# Side-chain replacements in a minibinder against a Toprim domain protein

A protein surface that mixes exposed backbone, aromatic rings and flexible basic side chains poses a problem of competing needs. A binder must cover the nonpolar patches while supplying partners for the polar groups it takes out of water. The site examined here, on a Toprim domain-containing protein from Christiangramia, is such a surface, and the binder is an 80-residue miniprotein. All structures and outcomes below are computed, not measured.

Target sequence: MKPIQHPGLIQYLGSRKISISIAEHYCKEVRYRLKGKQYFALGLQNQLCGWELRNRYFKGSSSPKSYTYLKTHSDRLILLEGMFDLLSLAELFPDEIINSDAVALNSLAFLKQITPHFKNYKEVDLYLDNDQPGNKNRKKLLQDYKNTNDRSELFQVYKDLNEKLISTKKQ

Starting binder: DEDDEEELTEEQKQRLIDLFKRLGFPEEIIEDLKVILGVDENGELNFSMSLKGARNFLRDVAENAAQYEGAFAEFRRELQ

Structure prediction before any mutation:
Amino acid sequence: MKPIQHPGLIQYLGSRKISISIAEHYCKEVRYRLKGKQYFALGLQNQLCGWELRNRYFKGSSSPKSYTYLKTHSDRLILLEGMFDLLSLAELFPDEIINSDAVALNSLAFLKQITPHFKNYKEVDLYLDNDQPGNKNRKKLLQDYKNTNDRSELFQVYKDLNEKLISTKKQ
Amino acid sequence: DEDDEEELTEEQKQRLIDLFKRLGFPEEIIEDLKVILGVDENGELNFSMSLKGARNFLRDVAENAAQYEGAFAEFRRELQ
Repeated sequence: MKPIQHPGLIQYLGSRKISISIAEHYCKEVRYRLKGKQYFALGLQNQLCGWELRNRYFKGSSSPKSYTYLKTHSDRLILLEGMFDLLSLAELFPDEIINSDAVALNSLAFLKQITPHFKNYKEVDLYLDNDQPGNKNRKKLLQDYKNTNDRSELFQVYKDLNEKLISTKKQ
Repeated sequence: DEDDEEELTEEQKQRLIDLFKRLGFPEEIIEDLKVILGVDENGELNFSMSLKGARNFLRDVAENAAQYEGAFAEFRRELQ
């Protein structure tokens, strides 16, 4: 068990409307030192044991860079762009993720490394962002692969799942 | 707010450092900012900061962040 304990990360997760339990399920508190000072980030480990790093100040990564691939022996694959898409899906639509394999790309540059895996799945559910690069890639994937499904309607007026989550839980 | 999430360019990072210097922050704070911006980075870690991240940093290090909100808003407009 890797508890998230740093107050700044708890505050950051709260600002993104992510529960601590969801964050702890997928992510870890990562501690690192730069020029003698200790810093804390929410970390999602990638397939090459590098990290995607987030806190209220910056986005970061440790080398090597790669995607994150979470396997549950499912015949369904969920395709996401990054950490907060994954976390937000788990908050908003837990039934979508509970019995699915999942990929967080961490960069659209890794998409071509993932598409060869599509043939191993009955269904591939696309949760790419509603921005120009996400829309372009979603359209091409839907054209090129018969087993892909567009799930962007679940957050259609928002740029991404986290924007929808924040809007849904605001006060 | 969406524009505030775009990563700062290298030129914009230097302009942010210059802003903090003009606002009179101590050198220790300037050095912390440089570390977070990745200006002094070597090797294995890569960082990027957006305008939102920069605003959060300013608010956390300033004793009275409200007095600097106007200067930051002007800086933000200059980048867009």

Each mutant is made from the incumbent, the best design up to that point, and compared with it.

## 1. D60E

Binder Asp60, in helix 3, forms a salt bridge with target Arg56 and both hydrogen-bonds to and lies against target Tyr57. Replacement with glutamate is predicted to weaken binding. The mutant has no reliable pose and is set aside. Since the charge is unchanged, the extra methylene probably misplaces the carboxylate.

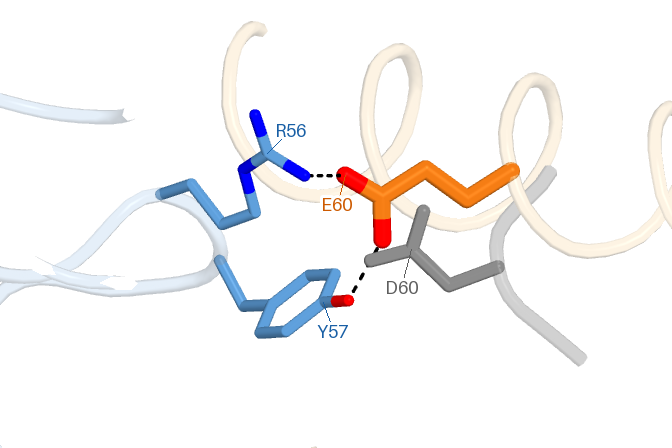
D60E near target Arg56 and Tyr57, with the old side chain gray, the new one orange and target residues blue. Only one of the repeated predictions is pictured each time, with dashes for its possible hydrogen bonds; the text follows the consensus of the predictions, so the two can differ.

## 2. E2Y

Binder Glu2, in the N-terminal loop, sits near the like charge of target Glu163. Tyrosine here is predicted to be harmless but no better, so the incumbent stays. Tyr2 makes no lasting target contact, which suggests that the repulsion it removes costs little.

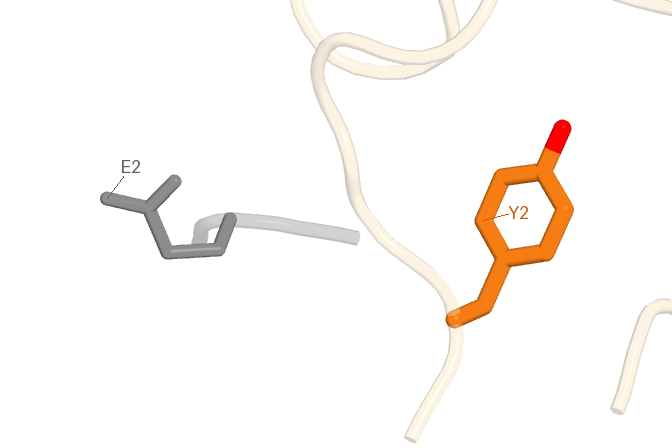
E2Y, with the old binder laid onto the new pose and no target residue close enough to draw.

## 3. E5Q/D60W

Binder Glu5 is a loop residue with no persistent target contact, whereas Asp60 engages target Arg56 and Tyr57. The mutant scores below the incumbent and cannot be placed with confidence. Tryptophan adds bulk and cannot form the salt bridge, a plausible cause, although E5Q may also contribute.

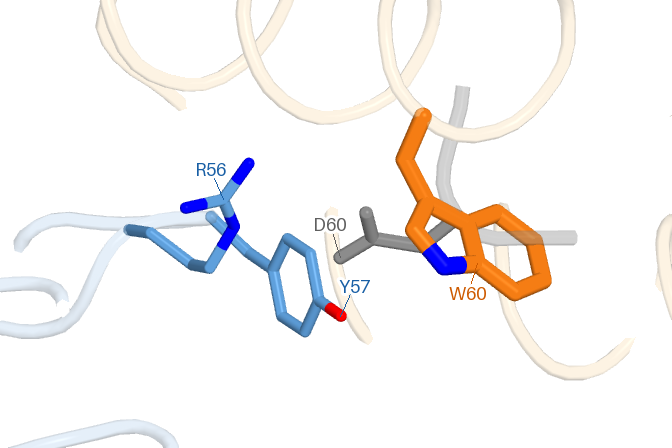
D60W near target Arg56 and Tyr57, with the mutant laid onto the earlier design's pose.

## 4. D32Q/D60N

Both replacements exchange a binder acid for an amide. Asp32, in helix 2, rests against target Lys37 and pairs with its charge, while Asp60 pairs with target Arg56. The combination is predicted to be harmful and leaves the pose uncertain. Asparagine keeps the size of Asp60, so lost charge is a likely factor, but the two replacements cannot be separated.

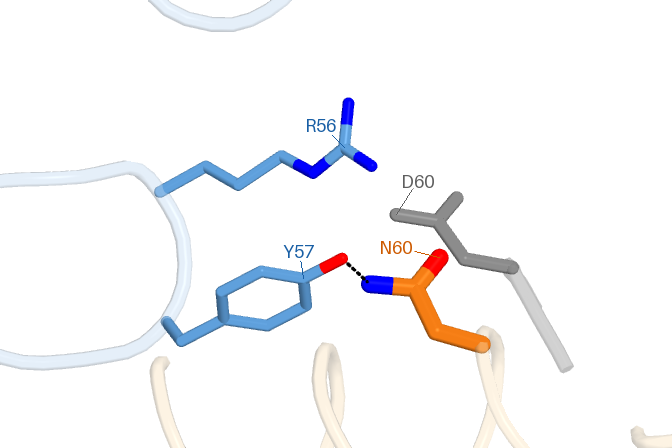
D60N near target Arg56 and Tyr57.

## 5. E44N

Binder Glu44, in the loop before strand 1, makes a backbone-to-backbone hydrogen bond with target Ser63. The asparagine mutant ranks far higher and becomes the incumbent.

Asn44 keeps that bond, adds hydrogen bonding that includes one from its side chain to the Ser63 backbone, and packs against the serine. A short amide, able to donate as well as accept, seems well suited to this exposed backbone. Binder helix 2 also changes its contacts: Glu31 gains a salt bridge with target Lys35, Glu28 and Ile29 meet target Lys35 and Lys37 respectively, and Asp32 gives up its salt bridge with Lys37. The gain may therefore be more than local.

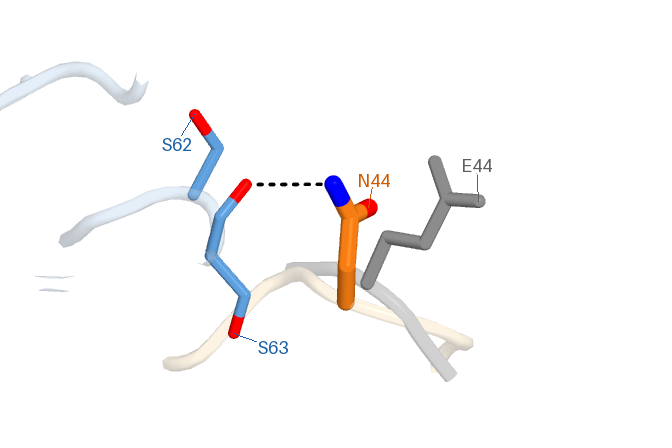
E44N near target Ser62 and Ser63.

## 6. F47Q/N56I

Binder Phe47, in strand 1, lies against target Tyr32 and Phe58. Binder Asn56, in helix 3, touches target Arg56 and Tyr57 and hydrogen-bonds to the arginine's backbone and side chain. The mutant scores far below the incumbent. Gln47 reaches Phe58 but not Tyr32, and Ile56 keeps the packing without the hydrogen bonds. Either the reduced aromatic cover or the missing amide could be responsible.

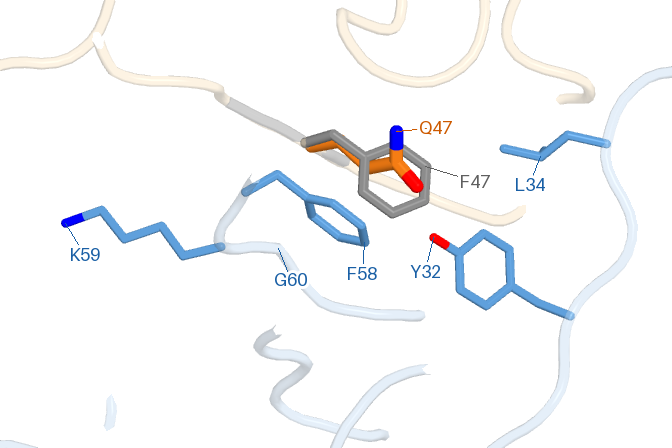
F47Q near target Tyr32, Leu34, Phe58, Lys59 and Gly60.

## 7. D60E

This replacement is now made alongside Asn44, with binder Asp60 still holding target Arg56 and Tyr57. It is predicted to weaken binding greatly, and again no dependable pose emerges. The improvement at position 44 apparently does not relax the need for a short acid here.

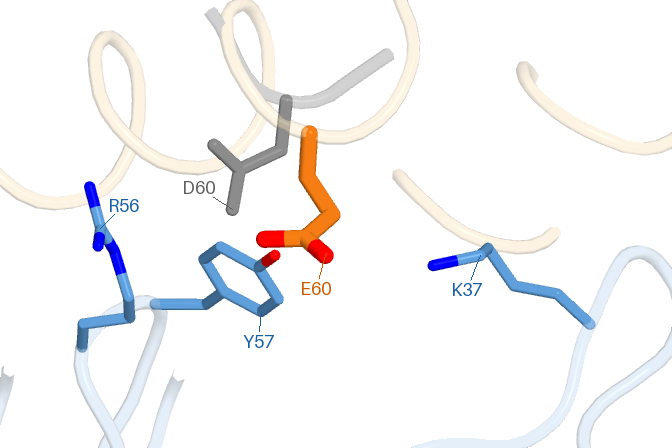
D60E near target Lys37, Arg56 and Tyr57, with the mutant laid onto the earlier design's pose.

## 8. E28W

Binder Glu28, in helix 2, rests against target Lys35. Tryptophan is predicted to be very harmful. The ring contacts target Lys37 instead, while binder Ile29 loses that lysine and binder Asp32 loses its hydrogen bonds to the backbone of target Lys35 and Gly36. The bulky indole probably disturbs the seating of the helix against this loop.

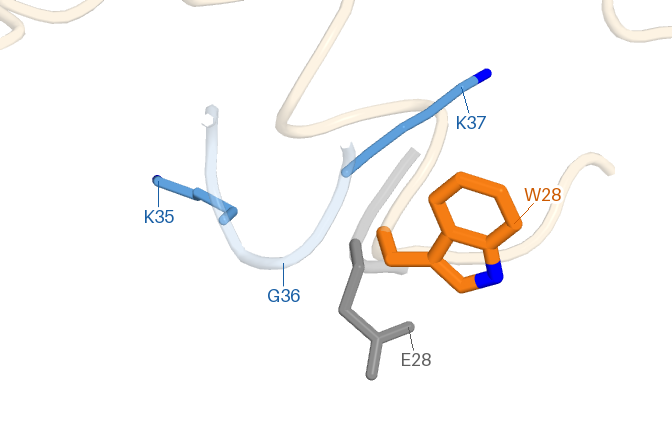
E28W near target Lys35, Gly36 and Lys37.

## 9. M49W

Binder Met49, in strand 1, packs against target Tyr57. With tryptophan the design ranks much lower, and its placement is unreliable. A flexible methionine can adapt to the tyrosine ring, whereas a rigid indole may not fit the available space.

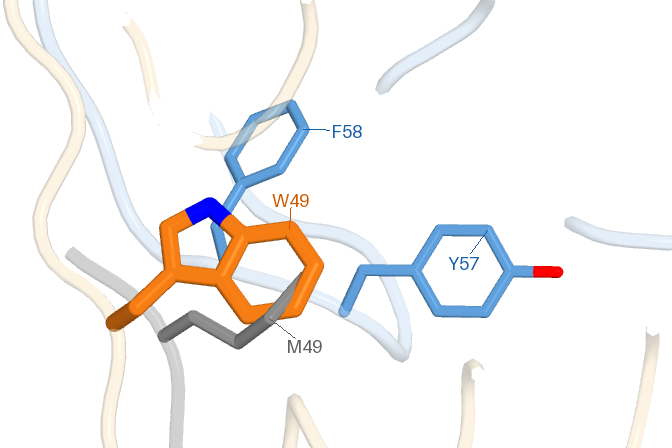
M49W near target Tyr57 and Phe58.

## 10. I36R

Binder Ile36, in helix 2, sits against a hydrophobic patch formed by target Leu34, Tyr39 and Phe58. Arginine is predicted to weaken binding sharply and yields no credible pose. It would bring a long, charged side chain into a nonpolar patch on an already basic surface, which likely explains the loss.

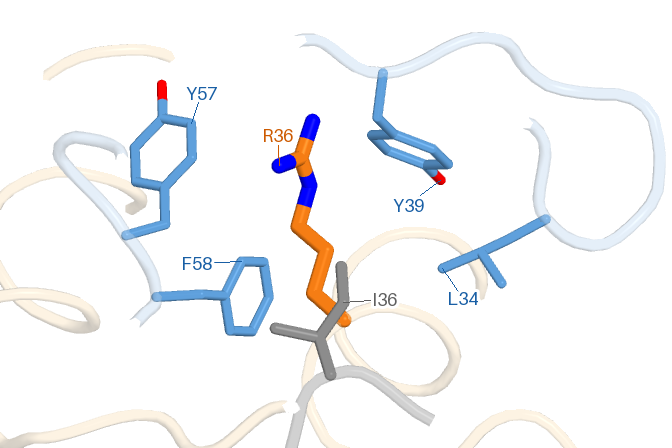
I36R near target Leu34, Tyr39, Tyr57 and Phe58.

## 11. L45E

Binder Leu45, in strand 1, touches target Ser62. The glutamate mutant scores well below the incumbent. Glu45 still touches the serine, but binder Glu28, Ile29 and Ile36 lose contact with target Lys35, Lys37 and Tyr39, respectively. The local contacts do not explain the drop, though shielding a carboxylate from water may be costly.

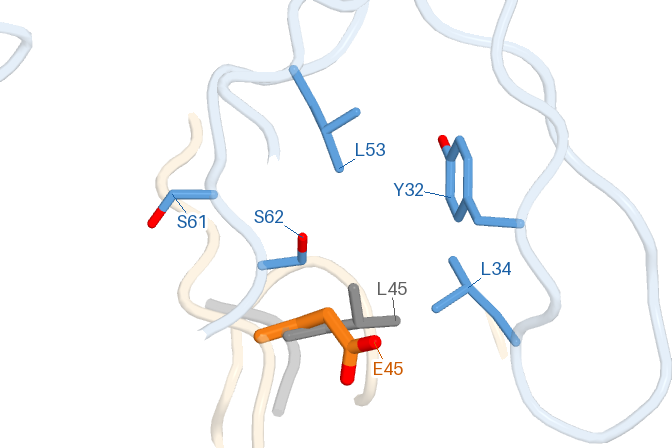
L45E near target Tyr32, Leu34, Leu53, Ser61 and Ser62.

## 12. I36V/F57L

Binder Ile36 covers target Leu34, Tyr39 and Phe58, and binder Phe57, in helix 3, meets target Tyr39 and Tyr57. Shrinking both is predicted to be strongly harmful, and the pose becomes doubtful. The new side chains are still hydrophobic, so lost volume or altered shape is the probable cause, although neither replacement is tested alone.

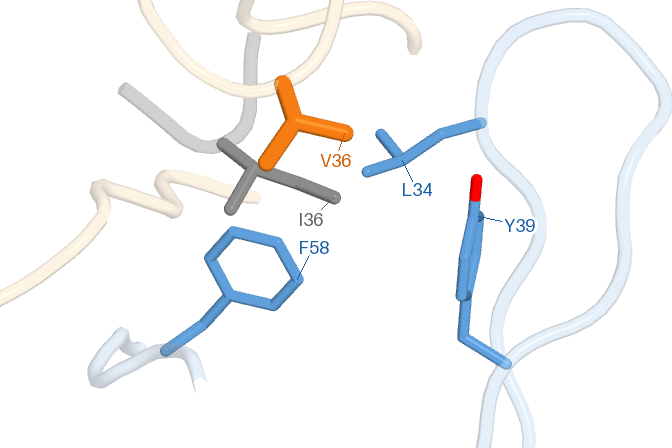
I36V near target Leu34, Tyr39 and Phe58.

## 13. D32E/D60E

In the incumbent, binder Asp32 hydrogen-bonds to target Tyr39 and to the backbone of target Lys35, Gly36 and Lys37, and it packs against Leu34, Lys35 and Tyr39. Binder Asp60 engages target Arg56 and Tyr57. The mutant with both acids lengthened ranks far lower and lacks a trustworthy pose. D60E alone suffices for a large drop, so this result says little about position 32.

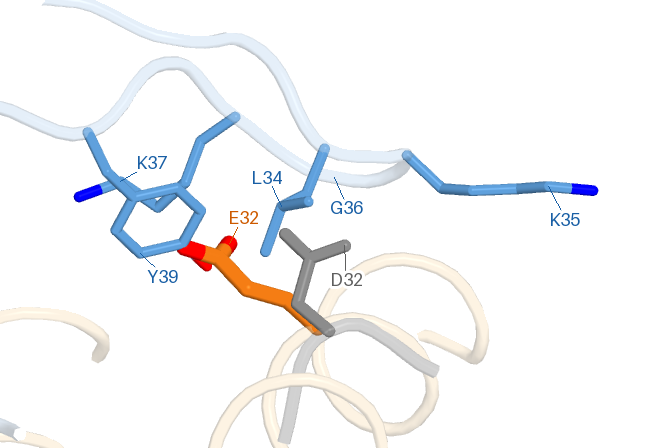
D32E near target Leu34, Lys35, Gly36, Lys37 and Tyr39, with the mutant laid onto the earlier design's pose.

## 14. D32E

Here only binder Asp32, the partner of target Tyr39 and the Lys35–Lys37 backbone, is lengthened. The replacement is predicted to weaken binding substantially. Glu32 keeps the hydrogen bond to Tyr39 and gains a salt bridge with Lys37, but the backbone hydrogen bonds disappear, and binder Glu28 and Ile29 lose their contacts with the loop. A short carboxylate nested against backbone amides appears to be worth more than an ion pair with a mobile lysine.

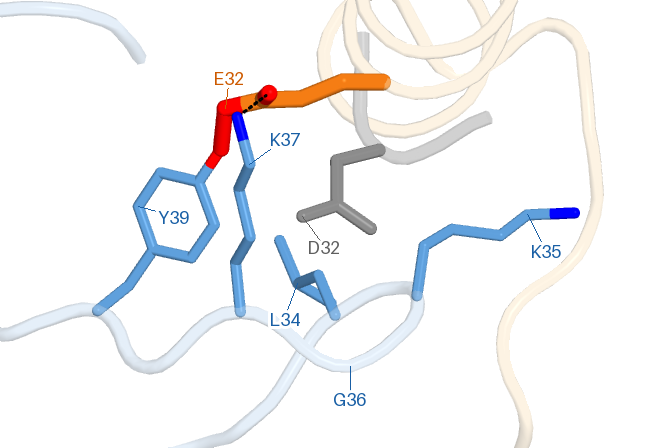
D32E near target Leu34, Lys35, Gly36, Lys37 and Tyr39.

## 15. N56L/R59I

Binder Asn56 hydrogen-bonds to target Arg56 and touches Tyr57, while binder Arg59, also in helix 3, lies close to the like charge of that arginine. The mutant scores far below the incumbent, with no well-defined pose. Any relief of repulsion is evidently insufficient. Like isoleucine earlier, leucine cannot supply the side-chain hydrogen bonds of Asn56, but in both cases a second replacement clouds the inference.

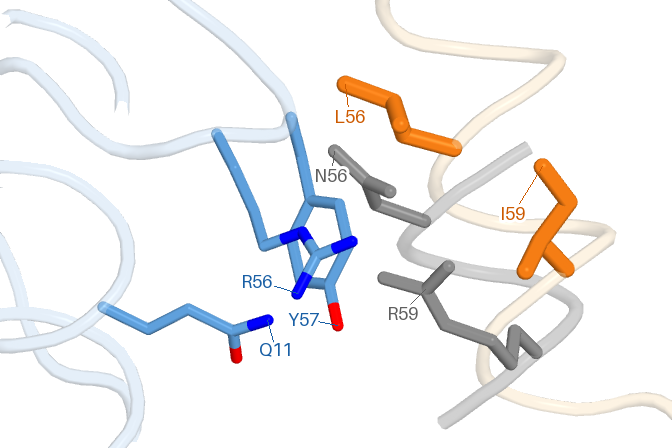
N56L/R59I near target Gln11, Arg56 and Tyr57.

## 16. N46H/K52R

Binder Asn46, in strand 1, pairs backbone to backbone with target Ser61, and binder Lys52, in helix 3, has no regular target contact. The pair of replacements is predicted to be helpful, and the mutant becomes the incumbent.

His46 preserves the strand pairing and adds a hydrogen bond to target Ser63. Arg52 only grazes target Arg56, and binder Asn56 loses its bond to that arginine's side chain while keeping the one to its backbone. The new serine contact is a plausible source of the gain, but neither replacement can be credited alone.

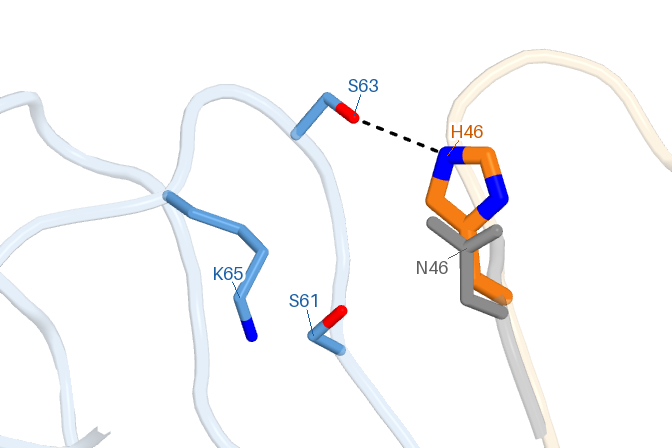
N46H near target Ser61, Ser63 and Lys65.

## The resulting design

The best design carries E44N/N46H/K52R, ranks far higher than the start and has a confidently predicted interface.

Final binder: DEDDEEELTEEQKQRLIDLFKRLGFPEEIIEDLKVILGVDENGNLHFSMSLRGARNFLRDVAENAAQYEGAFAEFRRELQ

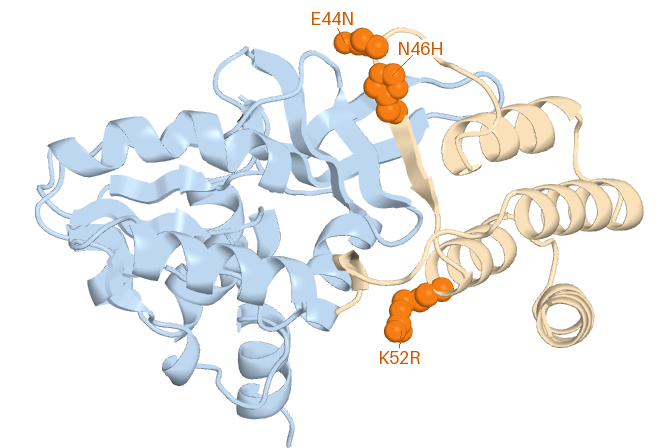
The final complex, with the target pale blue, the binder pale orange and side chains that differ from the start shown as orange spheres.

## What the predictions favor

The models favor a binder strand that pairs through positions 44, 46 and 48 with the backbone of target Ser63, Ser61 and Lys59. Neutral polar side chains suit the Ser63 end, with Asn44 giving the clearest gain and His46 appearing helpful in combination with Arg52. Binder Leu45, between them, is preferred to an acid.

Short acids are favored at binder position 32, against target Tyr39 and the Lys35–Lys37 backbone, and at position 60, against target Arg56 and Tyr57. Even glutamate is a poor substitute at either. Binder Ile36, Phe47, Met49 and Phe57 cover the target's nonpolar and aromatic surface, and binder Asn56 hydrogen-bonds to the target Arg56 backbone, although the evidence for Phe47, Asn56 and Phe57 comes only from paired replacements. In the final model the binder's acidic N-terminus also reaches target Arg16, Arg54 and Lys159, but no mutant establishes its value.

The predictions argue against tryptophan at binder positions 28 and 49, charge at 36 and 45, shrinking 36 and 57 together, and trading backbone hydrogen bonds for a lysine salt bridge.